The target was a putative oxidoreductase from Streptomyces, shown here as a sequence that may be one domain of the full protein. The binder was a minibinder of 85 residues.

Target sequence: MSRVGLEGQVAVVTGAARGVGELLARKLSARGAKVALVGLEEEVLKEVSGRLHSESAHWYADVTDHEAMSRVAREVKERFGKVDIVVANAGVATGGPFVDSDPEAWRRVIEVNLIGSAVTARAFLPVLVESRGYLLQIASLAAITPAPMMTAYCASKSGVEAYAHSLRAEVGYQGVRVGVGYLSWTDTDMVRGADQDDVMRELRQRLPWPSNKTYPLGPAVDRIVAGIERRSSHVYAQWWLRGMQSVRGYLPALIGSVGQREMKRFAPRLEGMRSGLVGAGGAADEAERVTHRH

Starting binder sequence: MPFSIEEIKELAEMFQEIVKELADTGHDKEKDEFVRHAVAFLIPLARENEDDDDDDDDNNDDFREVIRAVARESGNDVLLEELFS

This is the structural model for those sequences.
Amino acid sequence: MSRVGLEGQVAVVTGAARGVGELLARKLSARGAKVALVGLEEEVLKEVSGRLHSESAHWYADVTDHEAMSRVAREVKERFGKVDIVVANAGVATGGPFVDSDPEAWRRVIEVNLIGSAVTARAFLPVLVESRGYLLQIASLAAITPAPMMTAYCASKSGVEAYAHSLRAEVGYQGVRVGVGYLSWTDTDMVRGADQDDVMRELRQRLPWPSNKTYPLGPAVDRIVAGIERRSSHVYAQWWLRGMQSVRGYLPALIGSVGQREMKRFAPRLEGMRSGLVGAGGAADEAERVTHRH
Amino acid sequence: MPFSIEEIKELAEMFQEIVKELADTGHDKEKDEFVRHAVAFLIPLARENEDDDDDDDDNNDDFREVIRAVARESGNDVLLEELFS
């Protein structure tokens, strides 16, 4: 497989303030790419941008806002002359029993993760056609093996996977490559936020290896960078995800039975579980929604 | 890119745990089908490591036993003989 050098390439990363997005922006910059950072935490994005070794700039935008993302695409193109790589990484999560979930938080997970990914692609696809570039859509282990008490997240990431495969088949003739990235339990604010809930943490701890561990961010992002360099159709941030993908057809039977068993075990403790967006990215998204309701 | 020797061994352990859970939850048909698929997936990965210089025959025997252990976990001796006879 041939690699595409990153020196002088222009990369857009959404959700770039923290976690995967932040480290990805830093590693792309270290490899000579110019980086456009996009997200809701403008001051954090400014700090991240200021630490990059290559030319970079930041944009405040909600990925679900068509007009804002269209403006970002235009301004990035004006600033850097082209766009070669777009990583649709922005995302939020919620956990807890579906019936007790806040319907607005549930809907917001779909809006940010799935709709926001599509809005991002629509905004940047014209400039990616010009560059014959690469669009990487960040999905999840949740797309391969959906789990109980994460219905919005699983639905959103399965939707990202499916639509990205459809888009790949649609735009490949124009020279644009479309990849799907898979991450599991990676050490981020999102995973740490989910683990603060005793039931969610204990449920995960009862799973067999590899799902009962949290994996380091550095190696995960190294594999994403390597996938970007190869313009890969599938990028696995943890090596064992490829193995899970190979057997995904057998997992629904397992999840159905194991999930029911574990939910029955935890049933007395489900009352009182909190249900809302998790992590620092979720907190920023909630603040944005409250501000814009006025 | 090929998996390392350690990665193949860990992947086989993951598949063994899946076999155990399928058996424990009563999904015997899916268990046996999973074993067939898992072994078919692992054998080529082990052979990719055999294409390195001929330095480590002990690792090759270890790989074969690790892959066989996935099938053995099913408790289905007919399937085990079918896959490795």

The starting design laid two helices against a mostly helical surface of the target. Along helix 1 of the binder, Glu7, Glu10 and Leu11 met the target's Trp239, Met14 sat among its Trp209, Pro210 and Met244, and Phe15 lay against its Gly243 and Val247. Further along, Ile18, Glu21 and Leu22 reached the target's Leu254, and Glu21 also formed a salt bridge with its Arg261. Helix 2 of the binder placed Phe34 against the target's Val247 and Tyr250, His37 beside them, and Phe41 near Gly243 and Ser246. Two loops completed the contact: Phe3 touched the target's Trp239 and Arg242, and His27 hydrogen-bonded to its Ser257 and to the backbone of its Ala253.

The structures and outcomes below were all computed by a model; none was measured. Each design was compared with the current lead, at first the starting design, and replaced it only if it was predicted to be better.

### Design 1: positions 10 and 41

The mutations were glutamate 10 to arginine and phenylalanine 41 to tyrosine. Glu10, on helix 1, had packed against the target's Trp209 and Trp239; Phe41, on helix 2, had packed against its Gly243 and Ser246.

Due to this pair of mutations, the interaction was predicted to be reinforced, and the design became the current lead. Arg10 kept both tryptophan contacts, while Tyr41 kept only Ser246. Leu11 and Phe15 of the binder also lost their contact with Gly243. The contacts therefore do not explain the gain. Removing a negative charge from beside two tryptophans may have helped, but the two mutations were not separated.

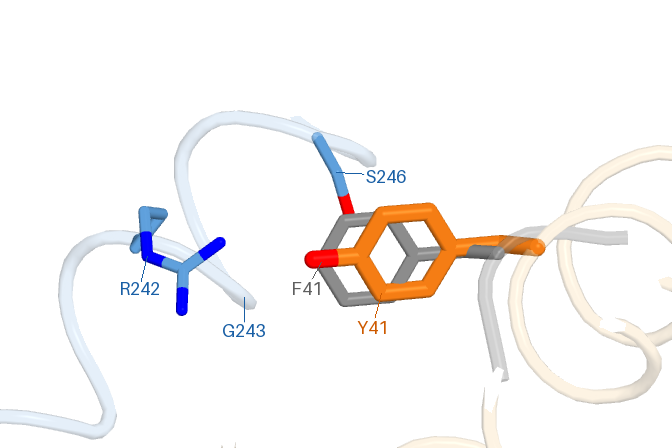
Close-up of phenylalanine 41 to tyrosine, with the old side chain in gray, the new one in orange, and the target's Arg242, Gly243 and Ser246 in blue. Here and below, any dashes link polar atoms that lie close in one sampled model; the text counts only contacts that most of the models share.

### Design 2: positions 7 and 34

The mutations were glutamate 7 to arginine and phenylalanine 34 to lysine. Glu7 had rested on the target's Trp239, and Phe34, on helix 2, had filled the space beside its Val247 and Tyr250.

Here was the call for this pair: predicted binding was down, and by a large margin. The current lead stayed as it was. The model could not place the new side chains with confidence, so no new contacts can be described. A likely contributor was the charge of lysine, which is poorly suited to a spot beside valine and a tyrosine ring, though arginine 7 may have shared in the loss.

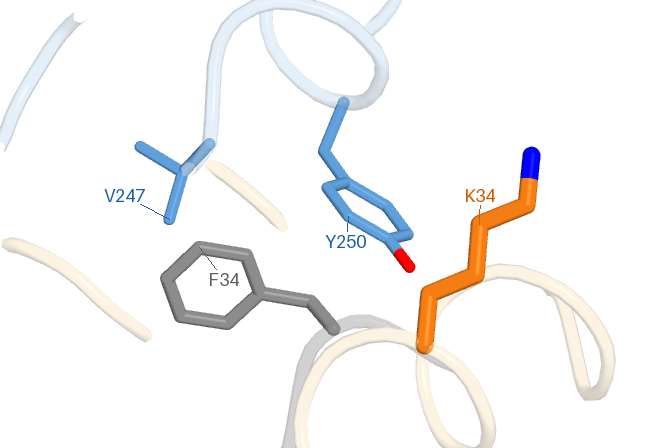
Close-up of phenylalanine 34 to lysine, laid onto the earlier design's pose, with the target's Val247 and Tyr250.

### Design 3: positions 10 and 34

The mutations were arginine 10 to tyrosine and phenylalanine 34 to tyrosine. Arg10 had packed against the target's Trp209 and Trp239, and Phe34 against its Val247 and Tyr250.

Per the model, the pair probably impaired recognition of the target, and severely. The current lead was kept. Once again the predicted placement was too uncertain for contacts to be read. Tyrosine keeps the ring of phenylalanine but adds a polar hydroxyl, which may have been unwelcome at position 34; the design cannot say whether that or the change at position 10 mattered more.

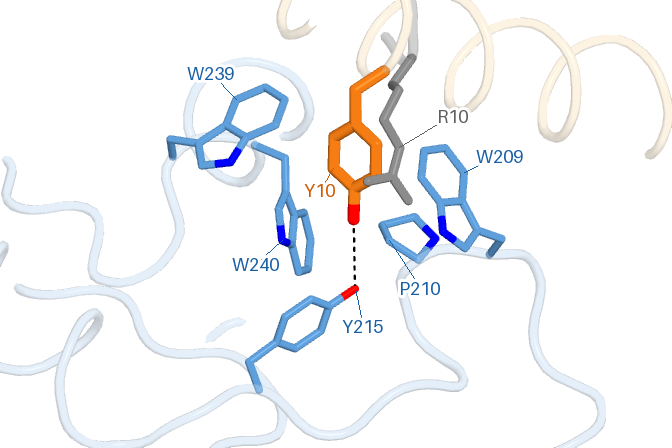
Close-up of arginine 10 to tyrosine, with the target's Trp209, Pro210, Tyr215, Trp239 and Trp240.

### Design 4: positions 15, 25 and 27

The mutations were phenylalanine 15 to tyrosine, threonine 25 to glutamine and histidine 27 to leucine. Phe15 had packed against the target's Val247, and Thr25 against its Ser257. His27, in the loop between the helices, had touched Ala253 and hydrogen-bonded to its backbone and to Ser257.

As a variant, this triple change was predicted to be destabilizing for binding, and the current lead stood. The binder settled in a different pose. Tyr15 now packed against the target's Trp209 and hydrogen-bonded to its backbone, Gln25 packed against and hydrogen-bonded to Arg242, and Leu27 made only marginal contact with Arg242. Leucine's side chain cannot form hydrogen bonds, so losing those of His27 may have contributed, but with the whole pose shifted no single mutation can be blamed.

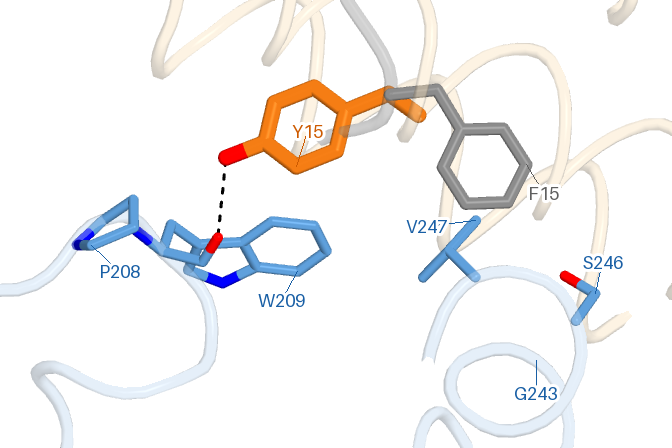
Close-up of phenylalanine 15 to tyrosine, with the target's Pro208, Trp209, Gly243, Ser246 and Val247.

### Design 5: positions 3, 7 and 34

The mutations were phenylalanine 3 to tryptophan, glutamate 7 to tyrosine and phenylalanine 34 to tryptophan. Phe3, in the first loop, had packed against the target's Trp239 and Arg242, Glu7 against Trp239, and Phe34 against Val247 and Tyr250.

Due to these three mutations, the interaction was predicted to be badly undermined, and the current lead was unchanged. No reliable arrangement emerged at the interface. All three new side chains were larger than the ones they replaced, so crowding is a reasonable suspicion, though not one that can be pinned to a position.

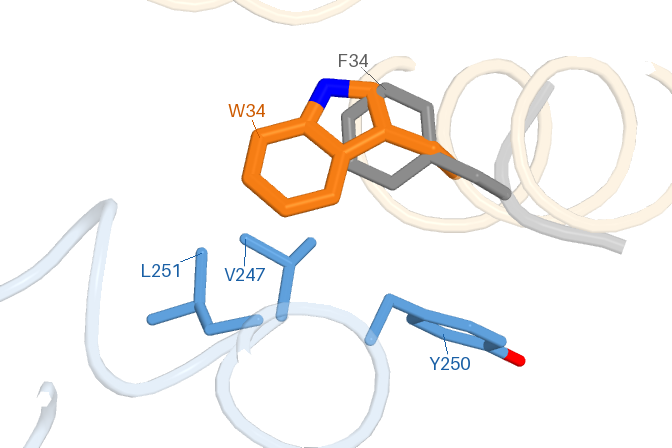
Close-up of phenylalanine 34 to tryptophan, with the target's Val247, Tyr250 and Leu251.

### Design 6: position 10

The single mutation was arginine 10 to isoleucine. Arg10 had lain against the target's Trp209 and Trp239.

Here was the call for arginine 10 to isoleucine: predicted binding was flat, so the current lead kept Arg10. Ile10 packed against the same two tryptophans. The likely reason is that either side chain can offer nonpolar surface to these large rings, so a positive charge did not seem essential.

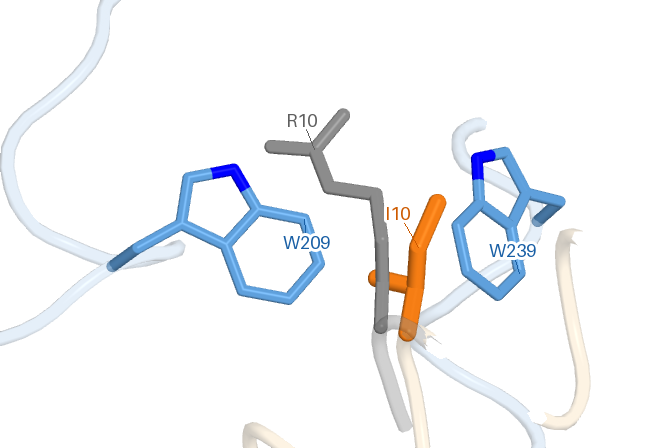
Close-up of arginine 10 to isoleucine, with the target's Trp209 and Trp239.

### Design 7: positions 7 and 22

The mutations were glutamate 7 to glutamine and leucine 22 to phenylalanine. Glu7 had packed against the target's Trp239, and Leu22, on helix 1, against its Leu254.

Per the model, the pair probably enhanced recognition of the target, and this design became the current lead. Gln7 stayed on Trp239. Phe22 kept Leu254 and added Tyr250, while Glu17 of the binder gained a contact with Pro208. In exchange, His27 lost its packing on Ala253 and Glu33 its packing on Tyr250. The larger, aromatic side chain at position 22 plausibly helped by covering more nonpolar surface, but glutamine 7 came with it and may have contributed.

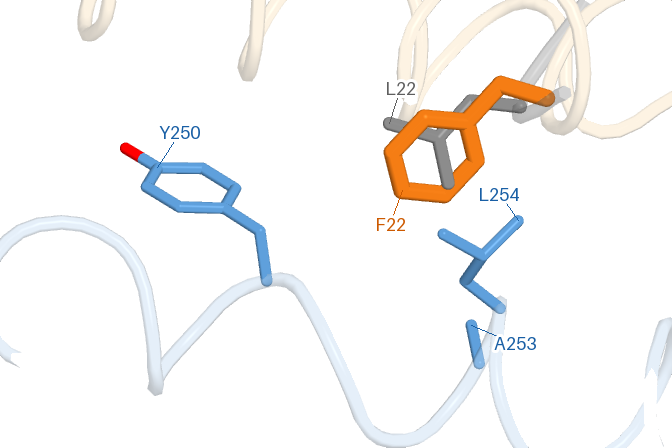
Close-up of leucine 22 to phenylalanine, with the target's Tyr250, Ala253 and Leu254.

### Design 8: positions 3 and 18

The mutations were phenylalanine 3 to leucine and isoleucine 18 to glutamine. Phe3 had packed against the target's Trp239 and Arg242; Ile18, on helix 1, had only grazed its Leu251 and Leu254.

As a variant, this pair was predicted to be strongly destabilizing for binding, and the current lead remained. The modelled interface was too unsure to show where either new side chain went. Leucine gives up the aromatic ring next to Trp239, and glutamine brings polarity near two leucines; either could have hurt, and the design does not separate them.

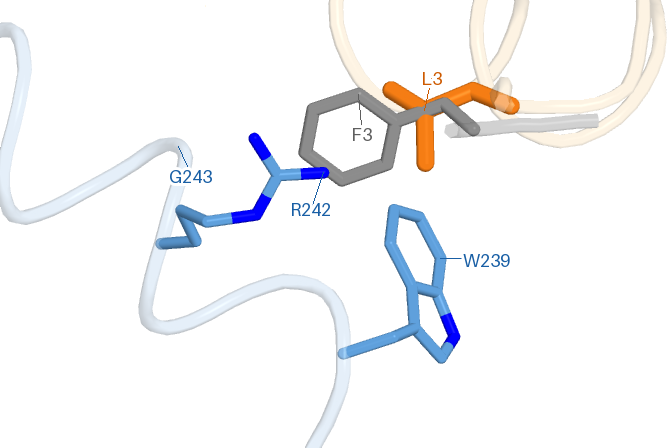
Close-up of phenylalanine 3 to leucine, laid onto the earlier design's pose, with the target's Trp239, Arg242 and Gly243.

### Design 9: position 15

The single mutation was phenylalanine 15 to threonine. Phe15, on helix 1, had packed against the target's Val247.

Due to phenylalanine 15 to threonine, the interaction was predicted to be heavily undermined, and the current lead held. The model no longer found a dependable placement. With only one mutation, the loss can be assigned to this position: threonine is smaller and more polar, and probably could not replace the nonpolar bulk of phenylalanine.

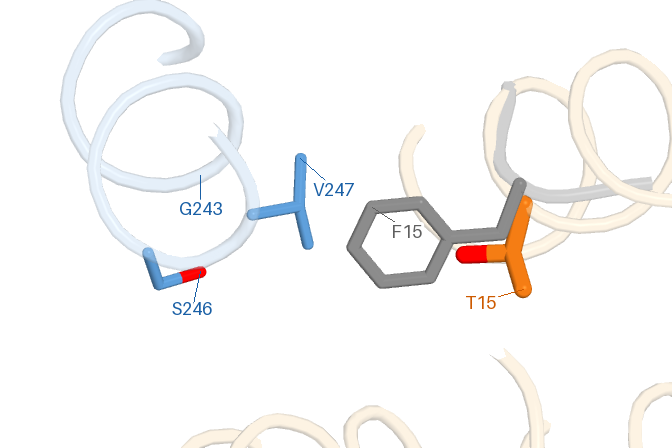
Close-up of phenylalanine 15 to threonine, with the target's Gly243, Ser246 and Val247.

### Design 10: position 21

The single mutation was glutamate 21 to leucine. Glu21, on helix 1, had packed against the target's Leu254 and Val258 and formed a salt bridge with its Arg261.

Here was the call for glutamate 21 to leucine: predicted binding was up, and the design became the current lead. Leu21 packed against Leu254 alone, so both the salt bridge and the Val258 contact were gone. A nonpolar side chain probably suits Leu254 better than a charged one, although the shorter list of contacts does not itself show why the trade paid.

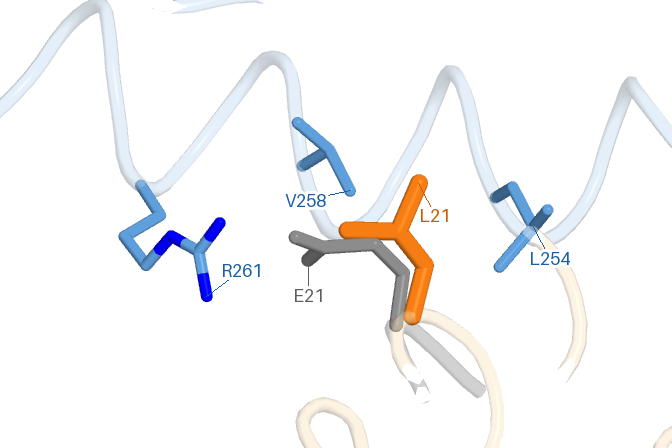
Close-up of glutamate 21 to leucine, with the target's Leu254, Val258 and Arg261.

### Design 11: positions 27 and 37

The mutations were histidine 27 to glutamine and histidine 37 to phenylalanine. His27 had packed against the target's Ala253 and hydrogen-bonded to Ser257. His37, on helix 2, had hydrogen-bonded to the backbone of Ser246 while packing against Ser246, Val247 and Tyr250.

Per the model, the pair probably impaired recognition of the target, so the current lead was retained. Gln27 kept the hydrogen bond to Ser257 but lost Ala253. Phe37 kept all its packing but lost the hydrogen bond, which its side chain cannot make. Leu21 and Thr25 of the binder each gained Val258, evidently without making up the difference. The lost hydrogen bond is a plausible cause, but the change at position 27 may have added to it.

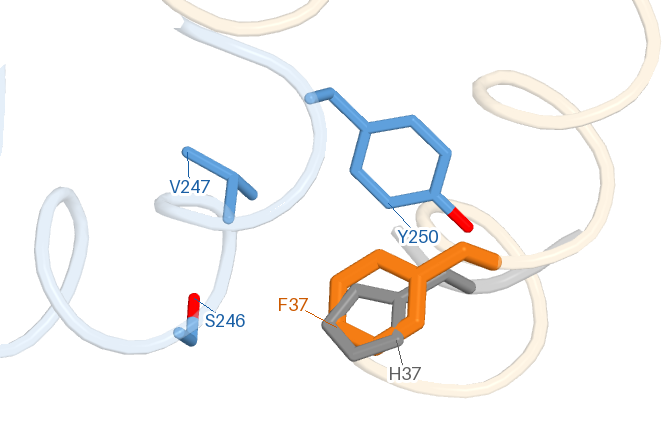
Close-up of histidine 37 to phenylalanine, with the target's Ser246, Val247 and Tyr250.

### Design 12: positions 11 and 33

The mutations were leucine 11 to alanine and glutamate 33 to methionine. Leu11, on helix 1, had packed against the target's Trp239 and Trp240, while Glu33, on helix 2, had made only slight contact with Tyr250.

As a variant, this pair was predicted to be strongly destabilizing for binding, and the current lead stayed in place. The interface could not be modelled with any certainty. Alanine is much smaller than leucine and may have left the tryptophans poorly covered, though methionine 33 cannot be cleared.

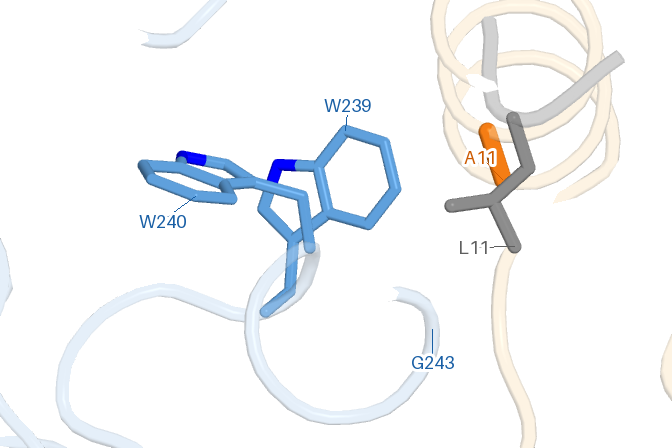
Close-up of leucine 11 to alanine, with the target's Trp239, Trp240 and Gly243.

### Design 13: positions 1, 44 and 45

The mutations were methionine 1 to aspartate, proline 44 to lysine and leucine 45 to tryptophan. The backbone of Met1 had hydrogen-bonded to the target's Arg242. Pro44 and Leu45, on helix 2, had made no steady contact with the target.

Due to these three mutations, the interaction was predicted to be reinforced, and the design became the current lead. Asp1 kept the backbone hydrogen bond and added a salt bridge with the target's Arg230. Lys44 still made no steady contact, and Trp45 came only marginally near Arg242. The new pairing of opposite charges is the clearest candidate for the gain, but the three mutations were not tested apart.

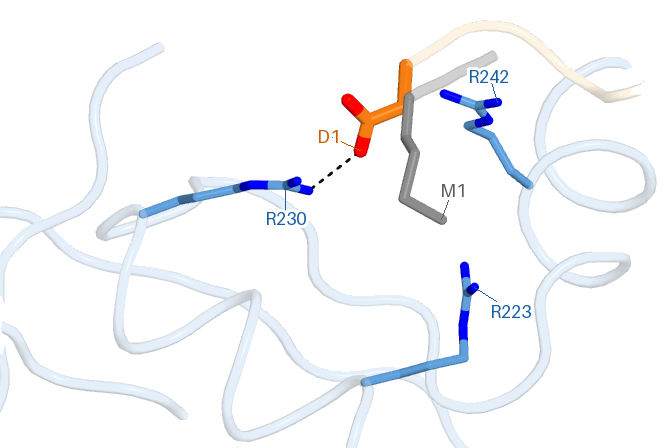
Close-up of methionine 1 to aspartate, with the target's Arg223, Arg230 and Arg242.

### Design 14: position 34

The single mutation was phenylalanine 34 to leucine. Phe34 had packed against the target's Val247 and Tyr250.

Here was the call for phenylalanine 34 to leucine: predicted binding was down, and the current lead was not replaced. Leu34 still touched both residues, and Met14 of the binder gained Gly243, so the contacts do not show what was lost. The absence of an aromatic ring is a reasonable guess.

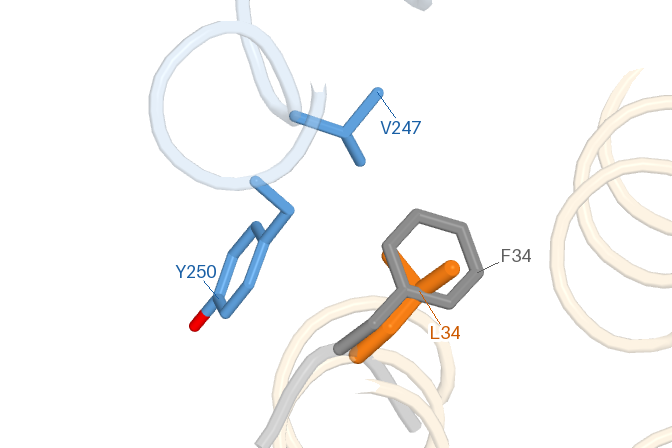
Close-up of phenylalanine 34 to leucine, with the target's Val247 and Tyr250.

### The final design

The best design overall was Design 13, predicted to be far better than the starting design, with a confidently modelled interface. It differed from the start at positions 1, 7, 10, 21, 22, 41, 44 and 45.

Final binder sequence: DPFSIEQIKRLAEMFQEIVKLFADTGHDKEKDEFVRHAVAYLIKWARENEDDDDDDDDNNDDFREVIRAVARESGNDVLLEELFS

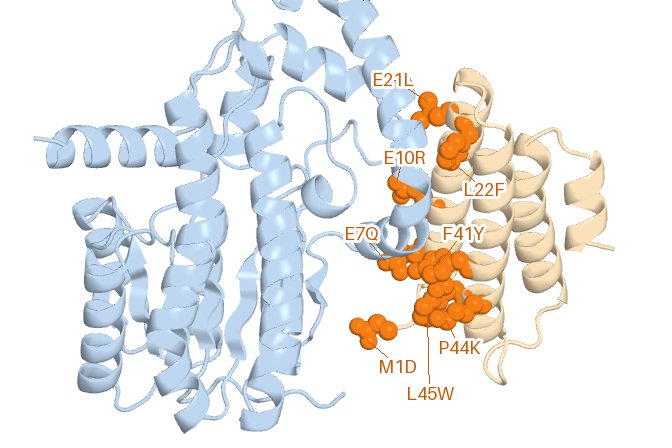
The whole final complex, with the target in pale blue, the binder in pale orange, and the side chains that differ from the start as orange spheres.

### What this target wants from a binder

The predictions favor a nonpolar, largely aromatic core facing the target's Trp239, Val247, Tyr250 and Leu254. The firmest lessons come from single mutations. Position 15 needs the bulk of phenylalanine, since threonine cost a great deal. Position 34 favors phenylalanine over leucine; lysine, tyrosine and tryptophan there all appeared in designs that fared far worse, each alongside other changes. Position 21 favors leucine over glutamate, even at the price of a salt bridge with Arg261. Position 10, against Trp209 and Trp239, accepts arginine or isoleucine about equally.

Other lessons are less certain because mutations came together. Phenylalanine at 22 and glutamine at 7 arrived in one improved design, as did arginine at 10 and tyrosine at 41. Aspartate at 1, facing Arg230, was also part of a gain. Keeping Phe3, Leu11, His27 and His37 looks prudent, since every design that altered them was predicted to be worse, though never through a change at one of them alone.

What to avoid, on these predictions, is shrinking position 15, trading away the aromatic ring at 34, or giving up the hydrogen bonds of the two histidines without a replacement. A polar contact seems worth adding at the edge, where a target arginine is within reach, but a longer list of contacts is no guarantee of a better design.